# Designing a minibinder for the Miro domain of Mitochondrial Rho GTPase 3

The target is the Miro domain of Mitochondrial Rho GTPase 3 from Arabidopsis thaliana.

Target sequence: PKPIRIVVVGEKGSGKSSLIMAAARNTFHPNIPSLLPYTNLPSEFFPDRIPATVIDTSSRPEDKGKVVKEVRQADAIVLTFAFDRPETLDRLSKYWLPLFRQLEVRVPIIVAGYEVDNKEAYNHFSIEQITSALMKQYREVETSIQWSAQRLDQAKDVLYYAQKAVID

Starting binder: SEEKFKEIAKRAGDLDPEEREEAIEWLEEMEEEAKDDPELHERYRLLRAYLRLIQNVEEQAREAERRRRR

Predicted complex (target, then binder):
């Protein structure tokens, strides 16, 4: 079957590269991620046995045109933010989701919240609480998922839910 | 201060716009006072970002409503 195209976007420091590396760790060969925007995850990677191509994007302003091109070709979008960089959360509502609306994006969006080191500072808030108002306004956001670099299964879940949202 | 933080965090989704702006201003003051305590500083910053997200989304909802009525 044709691979599902999952495009990962977000601010610098929001965990894009970390998410892809954590999720695809066992599939590196050869790994020059900065030069290759596509990471192929074979069908065996997912319970539904449908392969995916995961596409990283640059956060540099001069690369906006490339990001827009990838977003227009996406089957699903993973939009990242980081709990320890609250400016990345702010940008979801101020920049990214309005941009996708301007581009008339209709594909499902998964919001992924990156927790770098599981600090006590962050245990007062659940990702569900933080993103509730955003998801009410932006129904194209299918779900929000917290993940951490210490839990590779969480990173894989982000990609699995993105893949599943396309199939359903 | 700890009690006020917890109250704001608990009520974040229920604050009216004036209460929310007052909470944001208070959090800005607390962030400055906590600049030498990274963990406390980050906690205040996250709550303020959460409140600003709600504020922005509500403004966007009002704008979308106006466009639909045309």

Every structure and outcome here comes from computation, and none has been measured in an experiment.

## Binder position 60

Following p.Gln60His, how does the binder compare with the starting design, our first baseline? It is predicted to bind worse. Gln60, on binder helix 3, hydrogen bonds to the target's Tyr138 and Ser93 backbone. With histidine the binder sits differently, and the ring meets the target's Leu89 and bonds to its Asp90. The stiffer side chain probably cannot reproduce glutamine's bridge.

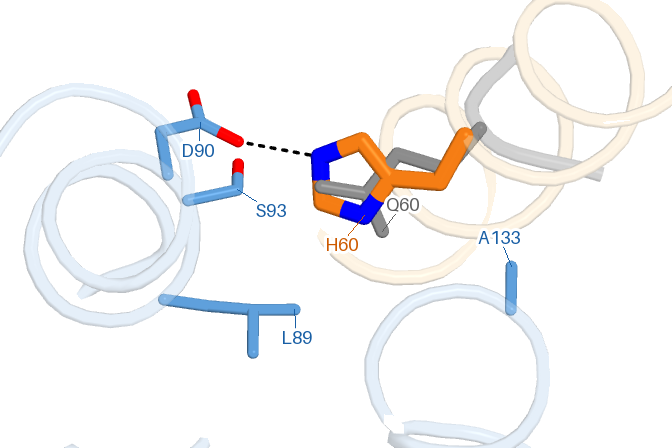
The p.Gln60His site, with the old binder laid onto the new pose, the old side chain gray, the new one orange, and target Leu89, Asp90 and Ser93 blue. In every panel, a dashed line is a polar contact in that particular model; a bond that most other predictions lack is treated as absent in the text.

Is the p.Gln60Met variant expected to keep, gain or lose binding? It is likely to lose a great deal. Methionine lies against the target's Pro98, Arg101 and Tyr138, but glutamine's hydrogen bonds are gone. The two side chains are similar in size, which suggests that the amide is what matters.

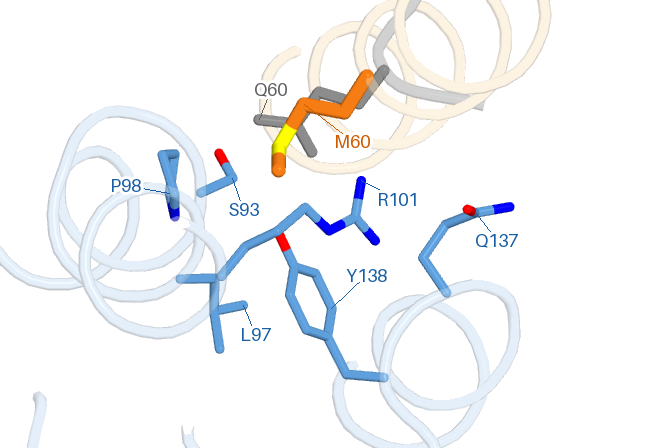
The p.Gln60Met change with target Ser93, Pro98, Arg101 and Tyr138.

## Helix 1 and the patch around the target's Phe125

With p.Phe5Tyr, would the binder hold the target more firmly? No, far less firmly, according to the prediction. Phe5, on helix 1, rests against the target's His124 and Phe125, whereas tyrosine reaches only His124. Binder Leu53 also loses the target's Leu134. The added hydroxyl may disturb the fit, though these contacts do not fully explain so large a drop.

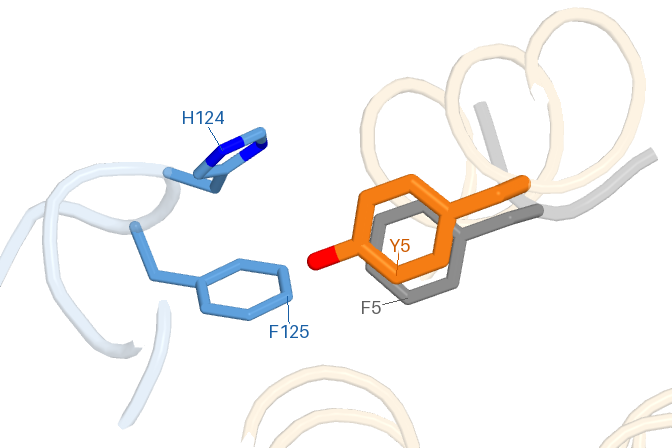
The p.Phe5Tyr change beside target His124 and Phe125.

Is p.Phe5Leu + p.Arg45Phe + p.Leu46Glu + p.Tyr50Val a stronger or weaker binder than the baseline? It is predicted to be much weaker, and it cannot be placed reliably on the target. In the baseline, binder Phe5, Leu46 and Tyr50 gather around the target's Phe125, while Arg45 pairs with its Glu87. Adding a charge to this oily cluster while shrinking its rings could undo it, but no single change can be blamed.

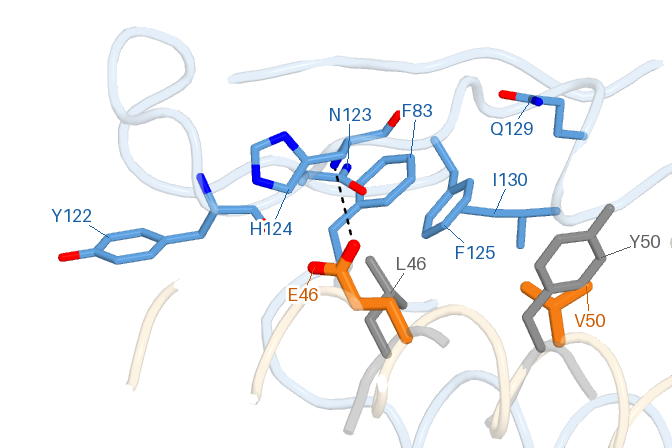
The p.Leu46Glu + p.Tyr50Val changes with target Phe83, Phe125, Gln129 and Ile130.

Which direction does predicted binding move with p.Asp14Glu? It stays about flat. Neither acid keeps a lasting contact with the target from this spot on helix 1, so the extra length seems to matter little. The starting design remains the baseline.

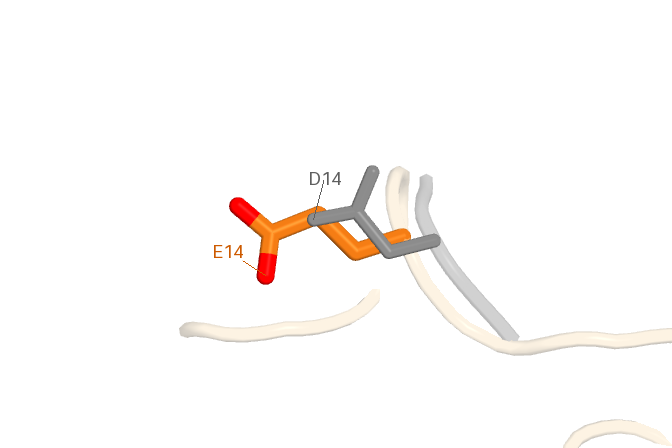
The p.Asp14Glu change, with no target residue near enough to draw.

Suppose we need a binder at least as good as the baseline: does p.Tyr50Leu clear that bar? Yes, and it is predicted to surpass it. Tyr50, on helix 3, contacts the target's Phe125, Gln129 and Ile130 and hydrogen bonds to the Gln129 backbone. Leucine keeps only the hydrophobic partners, Phe125 and Ile130.

Meanwhile, the backbone of binder Ala9 gains a hydrogen bond to the target's Gln129, and binder Glu58 forms a salt bridge with the target's Lys136. A nonpolar side chain may let the surfaces settle together better, even at the cost of its own hydrogen bond. This variant becomes the baseline.

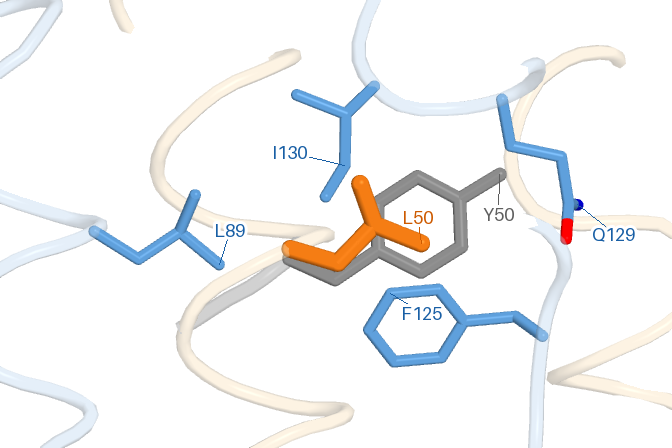
The p.Tyr50Leu change among target Leu89, Phe125, Gln129 and Ile130.

## The edges of the interface

Following p.Lys6Arg, how does the binder compare with the new baseline? It is expected to bind comparably. This helix 1 position stays positive and has no steady partner on the target either way. Salt bridges appear elsewhere, including binder Arg52 with the target's Asp90, but bring no net benefit, and the change is dropped.

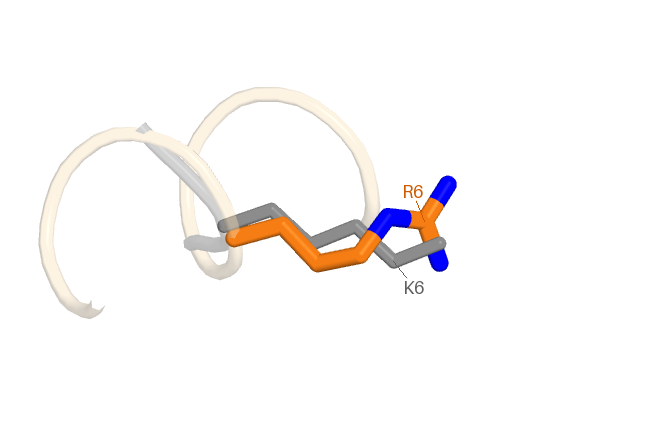
The p.Lys6Arg change, with no target residue in drawing range.

Should we expect p.Arg43Gln to keep, gain or lose binding? It is likely to keep it. On helix 3, both arginine and glutamine touch and hydrogen bond to the target's His124, and glutamine also meets its Ala121. The positive charge therefore looks dispensable. The baseline is unchanged.

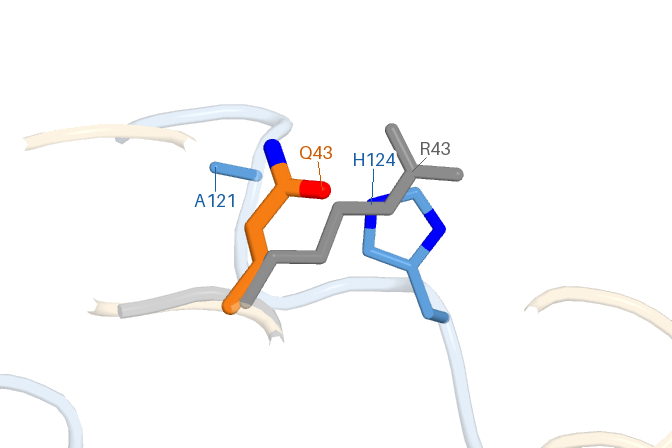
The p.Arg43Gln change beside target Ala121 and His124.

Would p.Glu42Lys give the binder a firmer hold? No, the modelled hold is about as firm as before. Glu42, on helix 3, leans on the target's Tyr122 and hydrogen bonds to it, while lysine only grazes the target's Asp84 and Pro86. Glutamate's bond apparently adds little overall. Lysine is not carried forward.

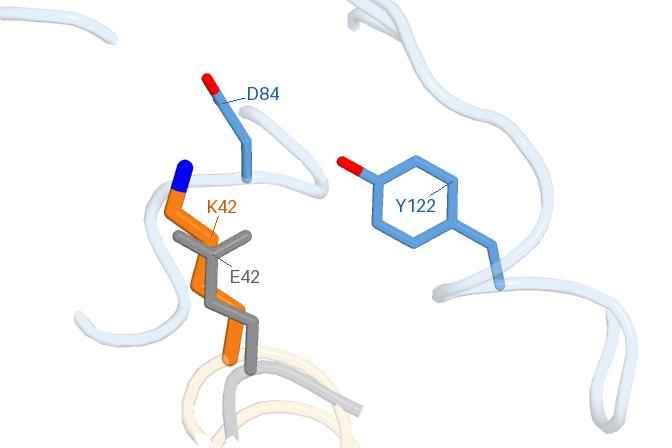
The p.Glu42Lys change with target Asp84 and Tyr122.

Is the p.Lys10Ser variant stronger or weaker than the baseline? Neither: its computed binding is about on par. Both side chains merely brush the target's Gln129 from helix 1, so shortening this one probably sacrifices little. The baseline stands.

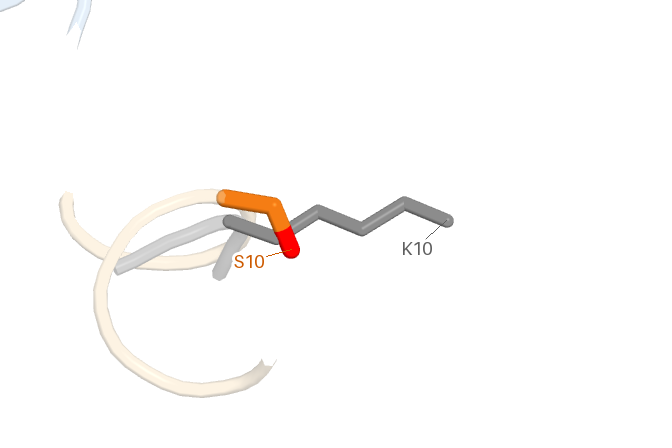
The p.Lys10Ser change, with no target residue close enough to show.

## Along the face of helix 3

Which way does binding move with p.Arg45Ser + p.Leu50Arg + p.Gln60Met + p.Ala61Ser? Sharply downward in the prediction, with the binder in a different pose. Ser45 loses arginine's contacts with the target's Pro86 and Glu87, and Arg50 leaves the target's Phe125 and Ile130 for its Tyr122 and Asn123. Met60 trades hydrogen bonds for contact with the target's Ala133 and Leu134, while position 61 slips off its Gln137.

A charge at position 50 plausibly suits the hydrophobic patch poorly, and Met60 has already fared badly alone, but their shares cannot be separated here.

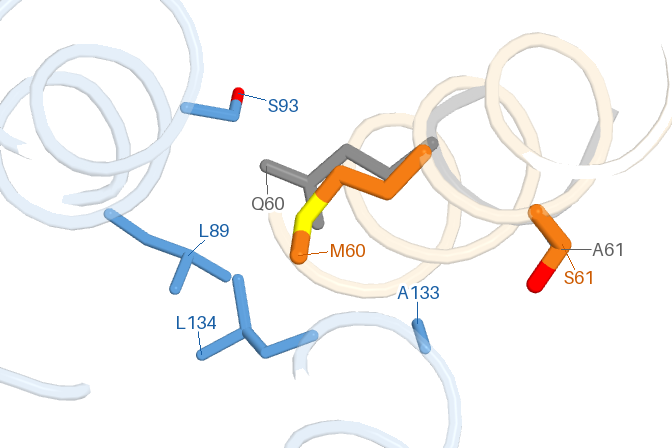
The p.Gln60Met + p.Ala61Ser changes, with the old binder laid onto the new pose, near target Leu89, Ser93, Ala133 and Leu134.

Does p.Leu53Ile at least match the baseline? No, it is predicted to fall far short. Leu53 nestles against the target's Leu89 and Leu134, whereas isoleucine keeps Leu89 but meets Ser93 in place of Leu134. The bond from binder Ala9 to the target's Gln129 also disappears. Isoleucine branches closer to the backbone, so this site seems to need leucine's shape as well as its oiliness.

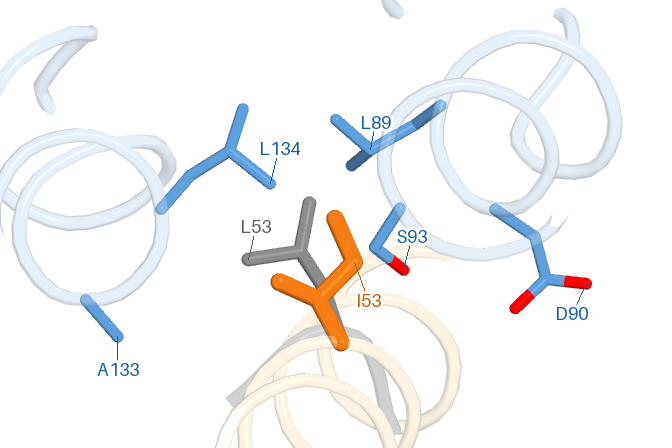
The p.Leu53Ile change among target Leu89, Ser93 and Leu134.

Following p.Phe5Tyr + p.Arg43Gln + p.Arg45Lys + p.Leu50Phe, how does the binder compare? It is predicted to bind slightly better, and all four changes enter the baseline. Phe50 keeps the target's Phe125 and Ile130 and adds its Gln129 and Ala133. Lys45 stays on the target's Pro86 without the salt bridge to Glu87. Gln43 only skims the target's Ala121 and His124, and Tyr5 retains the contact with His124.

The broader ring at position 50 may help, but no variant isolates it. Notice that Tyr5, so costly in the starting design, is tolerated in this company.

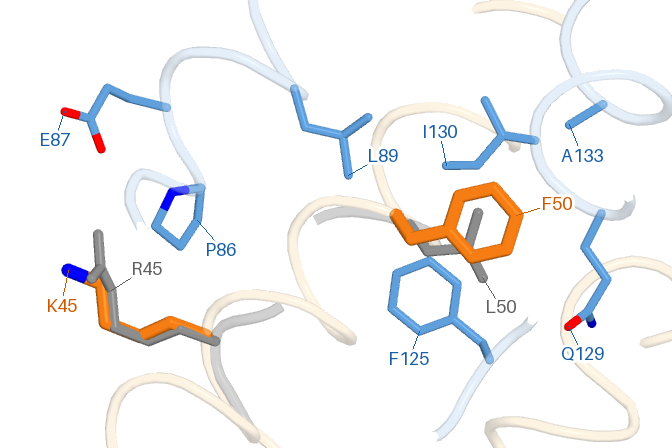
The p.Leu50Phe + p.Arg45Lys changes with target Pro86, Glu87, Phe125, Ile130 and Ala133.

Is p.Glu42Leu expected to keep, gain or lose binding? It is likely to gain. In this baseline, Glu42 makes only glancing contact with the target's Asp84, Pro86 and Tyr122, whereas leucine sits snugly against Asp84 and Pro86. Removing an acid near Asp84 may help, but lysine also did that, in an earlier baseline, without benefit. Nonpolar packing is thus the likelier explanation. Leu42 is carried forward.

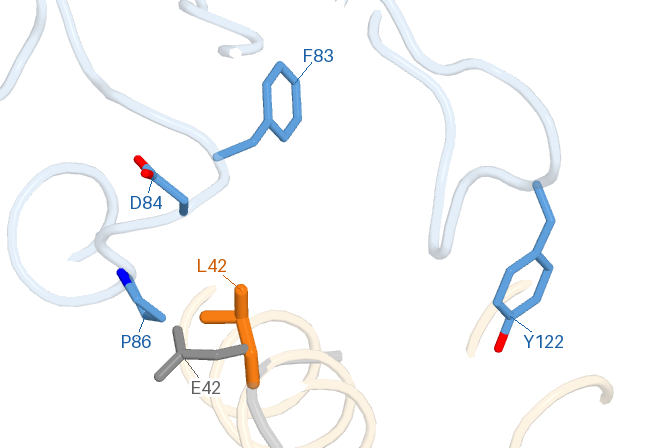
The p.Glu42Leu change with target Phe83, Asp84, Pro86 and Tyr122.

With p.Gln43Arg + p.Phe50Tyr + p.Arg52Glu + p.Arg68Leu, would the binder hold on more firmly? No, it is predicted to hold less firmly, and the baseline stays. Tyr50 regains its bond to the target's Gln129 backbone but loses Ala133. Glu52 puts a negative charge near the target's Asp90, which arginine lightly touched. Position 43 moves from the target's Tyr122 and His124 to its Ala121, and position 68 has no stable contact either way. Charge repulsion and the returning hydroxyl are both plausible causes, though neither is tested alone here.

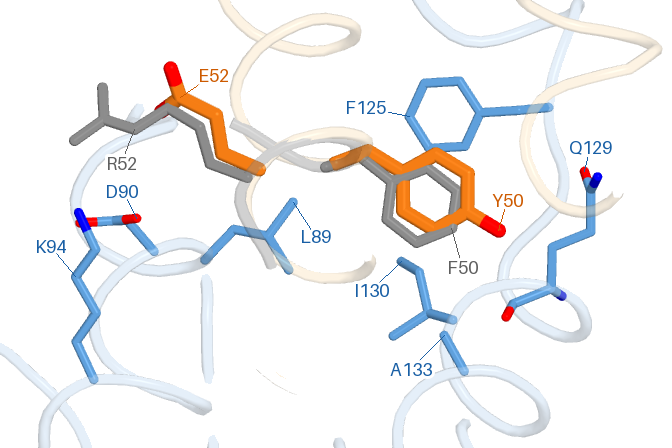
The p.Phe50Tyr + p.Arg52Glu changes with target Asp90, Phe125, Gln129 and Ala133.

## The whole interface

The best design carries p.Phe5Tyr + p.Glu42Leu + p.Arg43Gln + p.Arg45Lys + p.Tyr50Phe. It is predicted to bind far better than the start, with a confidently modelled interface.

Final binder: SEEKYKEIAKRAGDLDPEEREEAIEWLEEMEEEAKDDPELHLQYKLLRAFLRLIQNVEEQAREAERRRRR

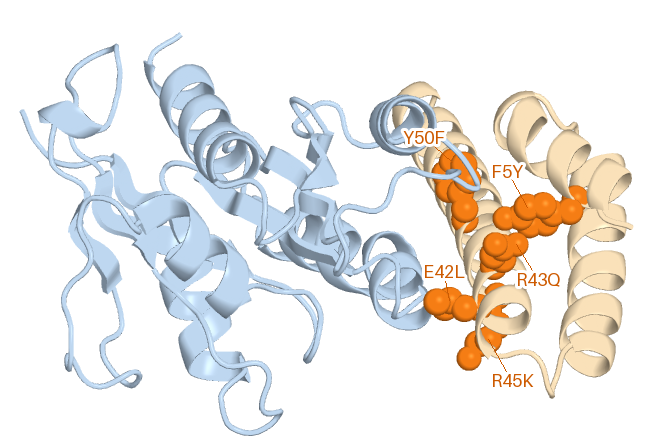
The final complex, with the target pale blue, the binder pale orange and side chains that differ from the start as orange spheres.

The predictions favor a hydrophobic stripe along binder helix 3: Leu42 against the target's Asp84 and Pro86, Leu46 against its Phe83 and Phe125, phenylalanine or leucine at position 50 against its Phe125 and Ile130, and Leu53 against its Leu89 and Leu134. Beyond that stripe they favor polar partners, especially Gln60 bridging the target's Ser93 and Tyr138. Binder Asn56 and Glu58 add polar links, though neither is varied.

Binder positions 6, 10, 14 and 43 tolerate the polar replacements tried, while the choice of ring at position 5 appears to depend on context. The predictions argue against isoleucine at 53 and histidine or methionine at 60. Less certainly, since the evidence comes from combined changes, they also discourage charges at 46 or 50 and an acid at 52 beside the target's Asp90.